A binder for this site has to cover greasy side chains on a β-sheet, fit against proline-rich loops, and accommodate the acidic residues scattered around both. The target is a catechol 2,3-dioxygenase-like lactoylglutathione lyase family enzyme from Actinomycetes.

Target sequence: MKLMFLYQPVTDLEATVAFYRDELGLDESWREGKTTAAFRLPGTEIELMLDTPPDDGPEWRAGGFFAVDSVEAFVAEHPNITWVGEIIDVPGGKSATFQDPAGNTVHLMDQSAPEPTD

The starting minibinder, 94 residues long: DNARIFFYPIQERPLPGGIEEYRYLYRVKRPDKPRLSPARFAIIRVSPSGRVDVVVSYVDDDELDDAEAVARYLRRWLAQKYPDARISVRLAKQ

In silico complex, binder last:
């Protein structure tokens, strides 16, 4: 498993951005609309992503997004852990989510899909 | 084009009118560059009418080739996933 980014849901994006920028002195990397901001983390290429979840949609918990060689193989090798939902198709590959014994969410992704033709 | 494109699913959002929004980060790796590109957004909106709208965001003009590669990839991927959809893809400079 290779960490790709950290996800952190927020309720007040601008207040949280001000905290990381002004109090902690971190560099803001990018934004998307009014809902998402990312900060560079010193000493790594990993970014912290702050995101405002939808009011009436599924809520993703704070946690890491990890790359694996194959999501399907990883799921097959770990039948006894708590999988959240099914493996889903995403651009470039597959994604799956599990919970550790403490209930923390872990997100997996891979690049197993072949390039689309035509 | 020797670009490899990595997609990172972030969140699904329901929108008014039964539209579903899928938010992805993308990074591009080119053989002539030592690092993956910075993460950027690709946003896909699927309407119940069978329309699919895609926005591929980029920041600097030197990212345009990457964003175009992502746009071509997403158009093809979505055409396979939604074979009857009307697909519209645009690039947006942030």
């Amino acid at each position: 498993m290779k960490l790709m980014f950290l996800y952190q849901p927020v309720t007040d994006l601008e207040a949280t951005v001000a905290f990381y920028r002004d109090e902690l002195g971190l560099d803001e990397s990018w934004r998307e609309g009014k809902t998402t901001a990312a900060f560079r983390l010193p000493g790594t290429e990993i970014e912290l992503m702050l995101d405002t979840p939808p009011d009436d949609g599924p809520e993703w918990r704070a946690g890491g997004f990890f790359a694996v060689d194959s999501v399907e193989a990883f799921v097959a090798e770990h039948p006894n852990i708590t999988w959240v939902g099914e493996i889903i198709d995403v651009p470039g590959g597959k994604s799956a989510t599990f919970q550790d014994p403490a209930g923390n969410t872990v997100h997996l992704m891979d690049q197993s899909a072949p390039e689309p033709t035509d | 084009d020797n670009a490899r494109i990595f997609f990172y699913p972030i969140q699904e959002r329901p929108l008014p009118g039964g539209i579903e929004e899928y938010r992805y980060l993308y990074r591009v790796k080119r053989p002539d560059k030592p690092r993956l590109s910075p993460a950027r957004f690709a946003i896909i909106r699927v309407s119940p009418s069978g329309r699919v709208d895609v926005v591929v965001s980029y920041v600097d003009d030197d990212e345009l080739d990457d964003a175009e590669a992502v746009a071509r990839y997403l158009r093809r991927w979505l055409a396979q996933k939604y074979p009857d959809a009307r697909i519209s893809v645009r690039l947006a400079k942030q």

Every structure and effect on binding here is computed, a plausible guess rather than a measurement.

The binder's first two strands lay Y8, I10 and L25 on a hydrophobic patch formed by target M4, F5, W30, M49 and M109. Binder R13 and R23 pair with target D51, while the first helix sets Y73 and W77 against target P91. Each mutant is compared with the parent sequence, the best design so far.

Y8W+Y24W+R35Q+W77E is expected to reduce affinity. No reliable pose emerges, so only the old contacts offer clues. Glutamate may be a poor substitute for W77 against target V90 and P91, and the larger rings may crowd their neighbours.

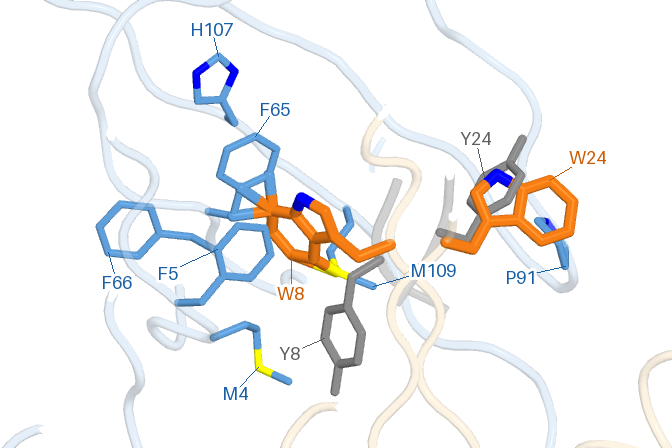
Y8W and Y24W near target M4, F5 and P91, with old side chains gray, new ones orange and target residues blue. Only one of the repeated predictions is pictured each time, with dashes for its possible hydrogen bonds; the text counts only contacts that most of the models share.

F6N+R35Y leaves predicted affinity about the same, and the parent sequence stays. Asparagine rests on target Q111 as phenylalanine does, suggesting that no ring is needed there. Binder loop position 35 gives up only a glancing contact with target E45.

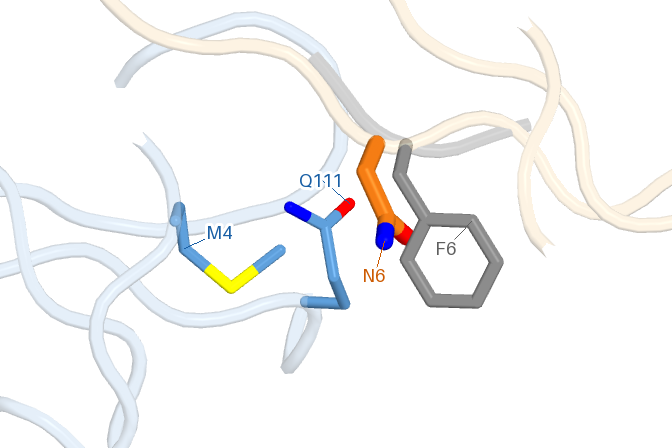
F6N beside target M4 and Q111.

F6H+R27W is also predicted to be neutral and is not kept. Histidine hydrogen-bonds to target Q111, and tryptophan covers target M4, F5 and M109. Binder Y8 meanwhile trades target M4 for F65, so the packing may be more redistributed than improved.

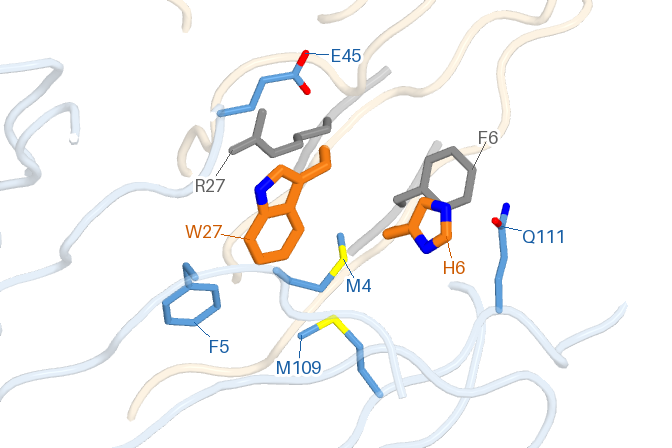
R27W and F6H near target M4, F5, M109 and Q111.

Q11Y+W77I gives a predicted loss, with no dependable pose. In the parent sequence, Q11 hydrogen-bonds to the backbone of target P58, and W77 covers target V90 and P91. Tyrosine may be too bulky for the first role, or isoleucine too small for the second.

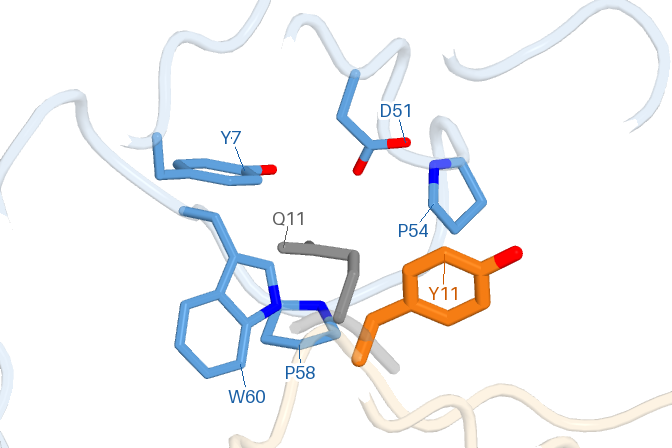
Q11Y among target P54, P58 and W60.

F7N+F41L makes little difference to predicted affinity and is set aside. Asparagine stays against target P91 and adds a hydrogen bond to its backbone. On the third strand, leucine retains contact with target W30 and E32 but loses T36.

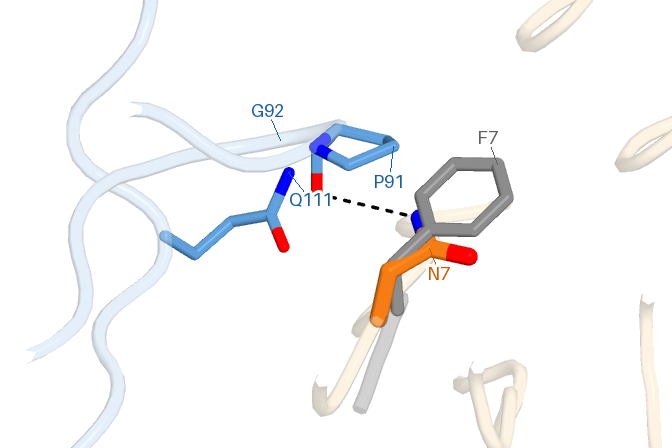
F7N beside target P91 and G92.

With R4G+R40W+Y73W+R76E, affinity is expected to fall, and the binder's placement becomes uncertain. R4 and R40 only graze the target beforehand, which draws suspicion to the helix. Tryptophan may disturb the fit of Y73 against target P91 and G92, while glutamate would bring negative charge near target D118.

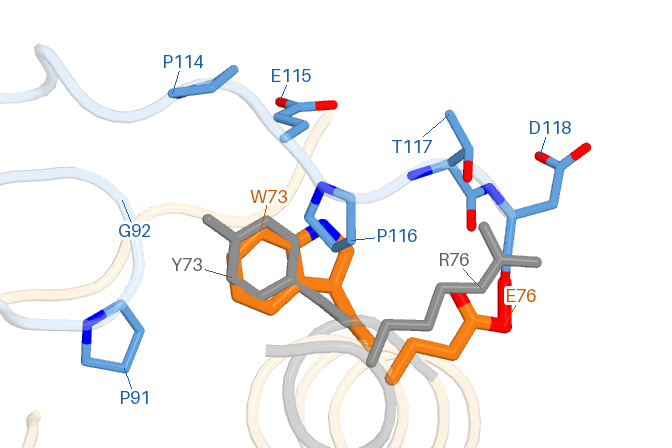
Y73W and R76E near target P91, G92, P116 and D118.

Q80T+Q94K is expected to enhance affinity and becomes the parent sequence. The terminal lysine turns a faint contact with target E32 into a salt bridge, while threonine in the helix lets go of target P116. Binder Y8 and P9 also gain packing. The charge pair is a plausible cause, though neither mutation is tested alone.

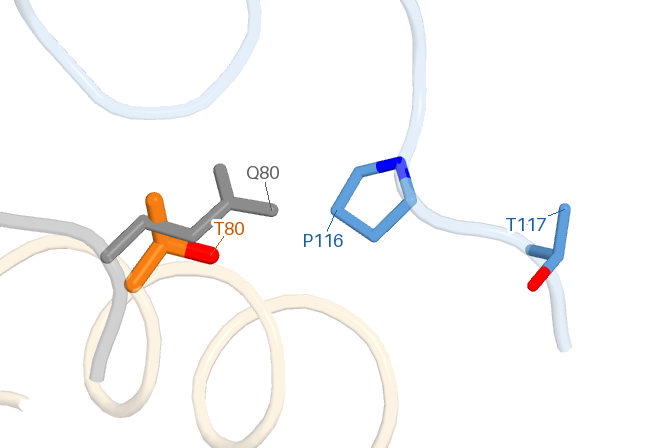
Q80T beside target P116 and T117.

R4S+I5E+L25D+R27P brings a large predicted loss and no trustworthy pose. Aspartate would bury a charge where L25 nestles among target F5, W30 and M49. Proline removes the arginine that bonds to the backbone of target M4 and, lacking an amide hydrogen, may disrupt the second strand.

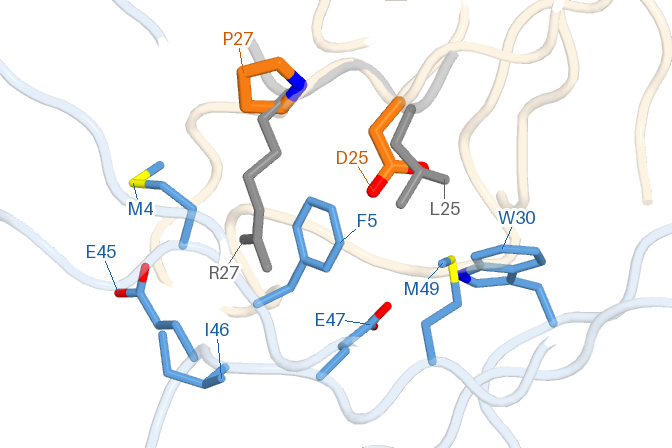
R27P and L25D laid onto the earlier design's pose, near target M4, F5, W30 and M49.

D1Y+R40V is predicted to reduce affinity, leaving the pose unresolved. D1 has no lasting contact, whereas R40 now lies against target W30. Arginine can stretch across an indole ring, which the short valine probably cannot.

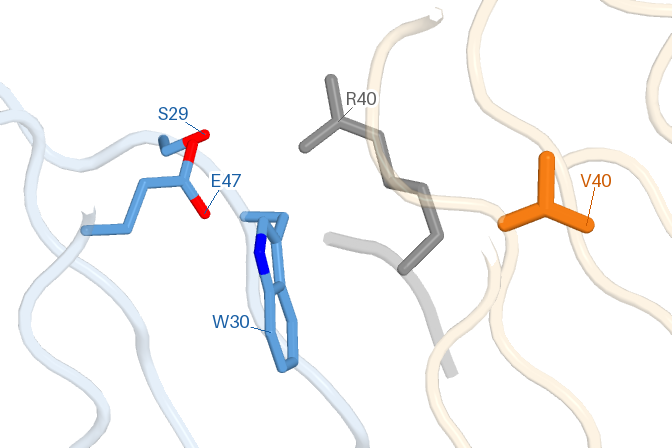
R40V near target S29, W30 and E47.

For P14N+R27D+L36N+P38N, the prediction is a loss, again without a settled pose. Binder R27 and L36 both lean on target M4 beforehand. Short polar replacements may forfeit that packing, and aspartate would sit near the acidic target residues E45 and E47.

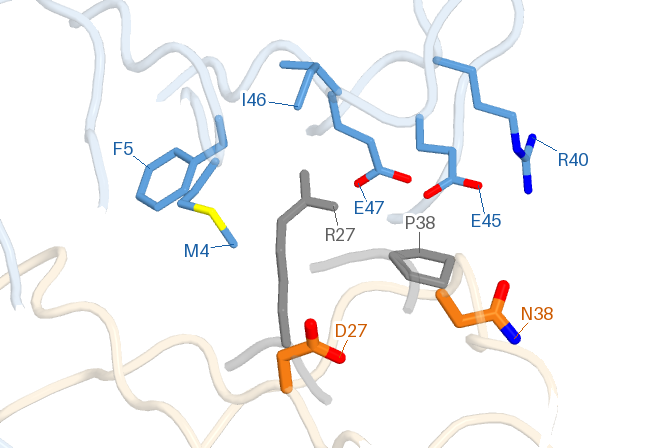
R27D and P38N near target M4, E45 and E47.

A3L+Q11E+T80Q+K94Q is expected to reduce affinity, and the complex cannot be placed reliably. Reverting positions 80 and 94 undoes the earlier gain, removing the lysine paired with target E32. Q11, which now hydrogen-bonds to target D51, becomes an acid likely to repel it.

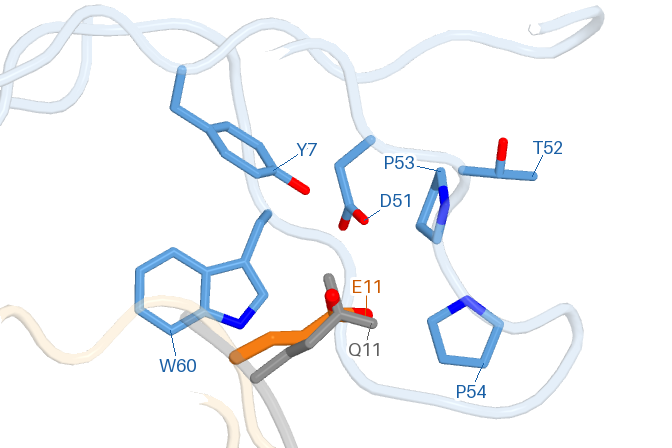
Q11E near target D51, P54 and W60.

R13F+Y73I comes out as a predicted loss with an uncertain pose. Phenylalanine cannot reproduce the salt bridge from R13 to target D51, and isoleucine lacks the hydroxyl that Y73 offers the backbone of target G92. Either could be responsible.

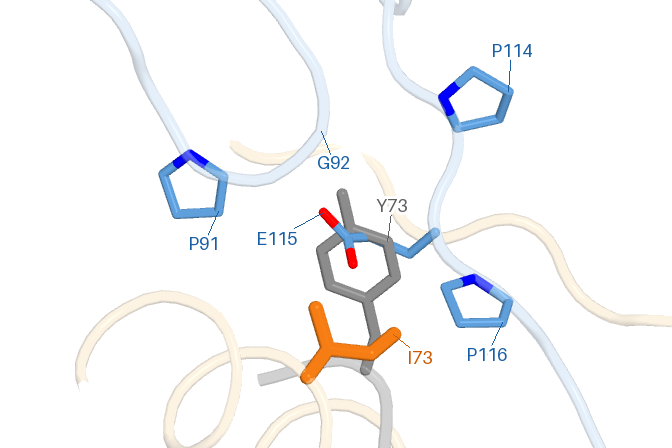
Y73I near target P91, G92, E115 and P116.

R13N+W77M likewise lowers predicted affinity and yields no convincing pose. Asparagine is polar but lacks the reach and charge of arginine at target D51. Methionine is hydrophobic but offers no flat ring to target V90 and P91, so matching polarity alone may not suffice.

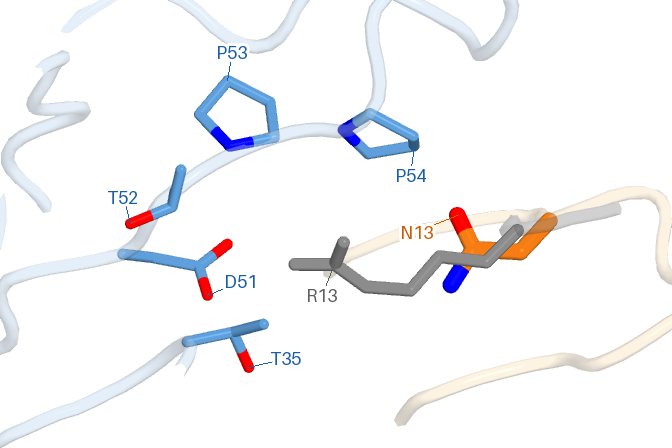
R13N near target T35, D51 and P54.

Q11E+P14R is a predicted loss. The hydrogen bond from Q11 to target D51 gives way to a close approach of like charges, and binder Y8 and P9 shed some packing. R14 finds no steady partner, making repulsion the likelier explanation.

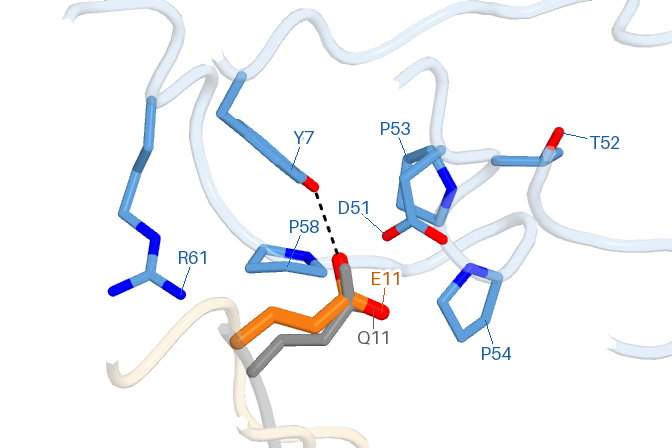
Q11E near target Y7, D51 and P54.

E12R+A39G is expected to enhance affinity greatly, and both mutations are carried forward. The new residues hardly touch the target, so their own contacts do not explain it. Position 39 even loses its backbone hydrogen bond to target W30. Nearby, however, binder P38 settles on that tryptophan, binder R40 bonds to the backbone of target R31, and binder R27 pairs with target E47. Glycine may let the loop reseat, while arginine may better suit an acidic target.

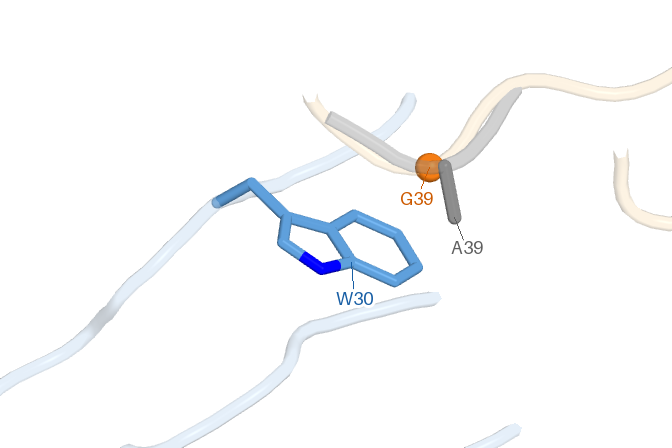
A39G beside target W30, with the old binder laid onto the new pose.

F7S+R23M produces a large predicted loss. Serine keeps contact with target P91 and bonds to its backbone, as asparagine does in the neutral F7N+F41L mutant. That points toward position 23, where methionine touches target W60 but surrenders the salt bridge to target D51 and the hydrogen bond to target T36.

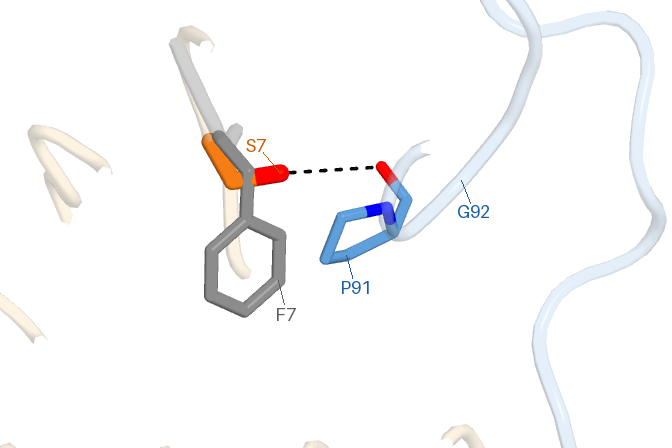
F7S beside target P91 and G92.

I10E+R76V+W77L+K94Y is expected to reduce affinity sharply. Isoleucine packed against target Y7 and M49 becomes an acid close to target D51. The pose shifts, and binder R23 loses its polar partners. Tyrosine also abandons the salt bridge to target E32, and leucine no longer reaches target V90, so the blame may be shared.

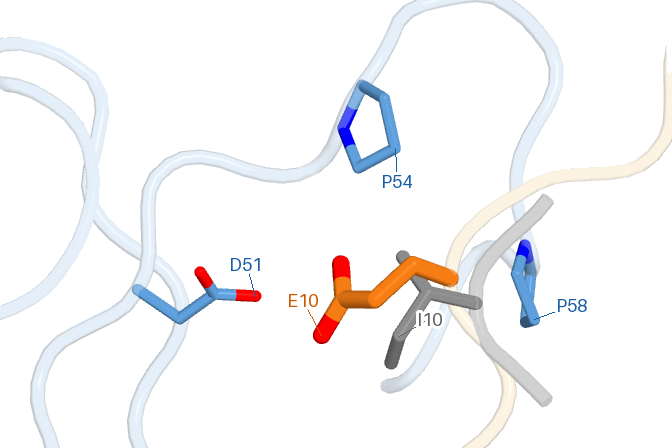
I10E near target D51, P54 and P58, with the old binder laid onto the new pose.

Y8Q+P14K+R27S+G39F also gives a large predicted loss. Glutamine hydrogen-bonds to target S95 and phenylalanine reaches target M4 and F5, but serine drops the salt bridge to target E47. The binder shifts, separating its R23 from target D51 and its P38 from target W30. The new contacts apparently cannot repay those losses.

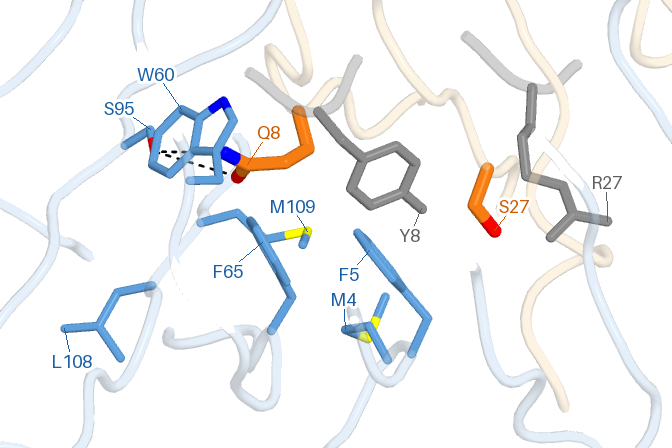
Y8Q and R27S near target M4, F5, S95 and M109.

Y8F+P9L+P14R+T80R is a predicted gain and is kept. Without the hydroxyl, F8 adds target M4 and F65 to its contacts with F5 and M109, consistent with a nonpolar pocket. Leucine meets target I88 where proline meets V90, and R80 forms a salt bridge with target E115. R14 again has no steady partner, though no mutation's contribution is isolated.

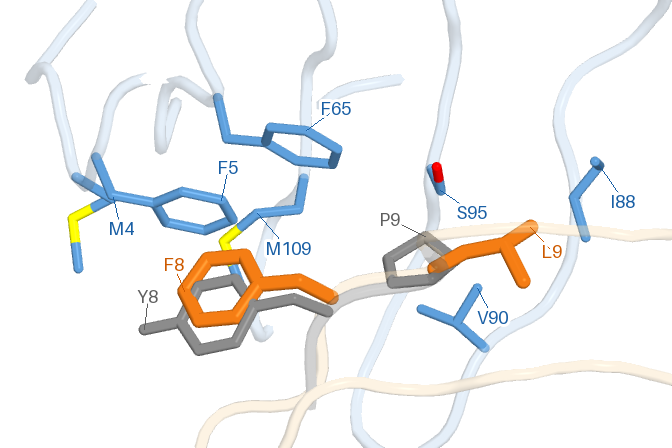
Y8F and P9L among target M4, F5, F65, I88 and M109.

The best design overall carries Y8F+P9L+E12R+P14R+A39G+Q80R+Q94K, with a confidently modelled interface and a large predicted gain over the start: DNARIFFFLIQRRRLPGGIEEYRYLYRVKRPDKPRLSPGRFAIIRVSPSGRVDVVVSYVDDDELDDAEAVARYLRRWLARKYPDARISVRLAKK

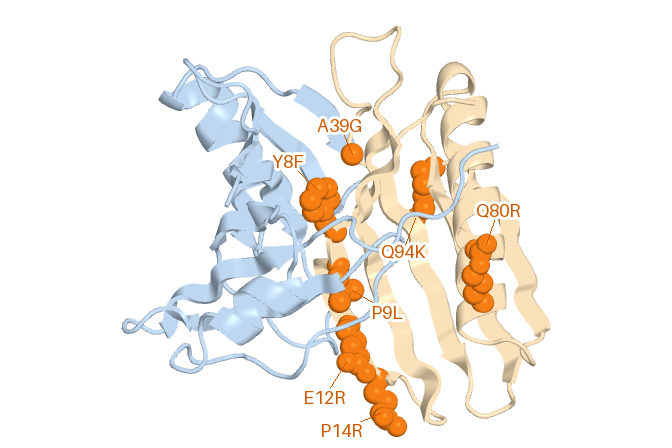
The final complex, with the target pale blue, the binder pale orange and side chains that differ from the start as orange spheres.

The predictions favor a hydrophobic centre, with binder F8, I10 and L25 on the sheet around target F5 and M49, and the aromatic Y24, Y73 and W77 around target P91. They favor positive side chains facing the target's acids, most clearly binder R23 at target D51, along with binder R27, R80 and K94 at target E47, E115 and E32 respectively. Keeping Q11 and R13 is favored, as is combining R12 with a loop glycine at 39, whereas binder positions 6 and 7 can accept some polar residues. Because the mutations come in groups, these assignments remain inferences. The predictions disfavor acids near target D51 or in the hydrophobic patch, smaller replacements for binder W77, and new contacts bought at the cost of the R23 salt bridge.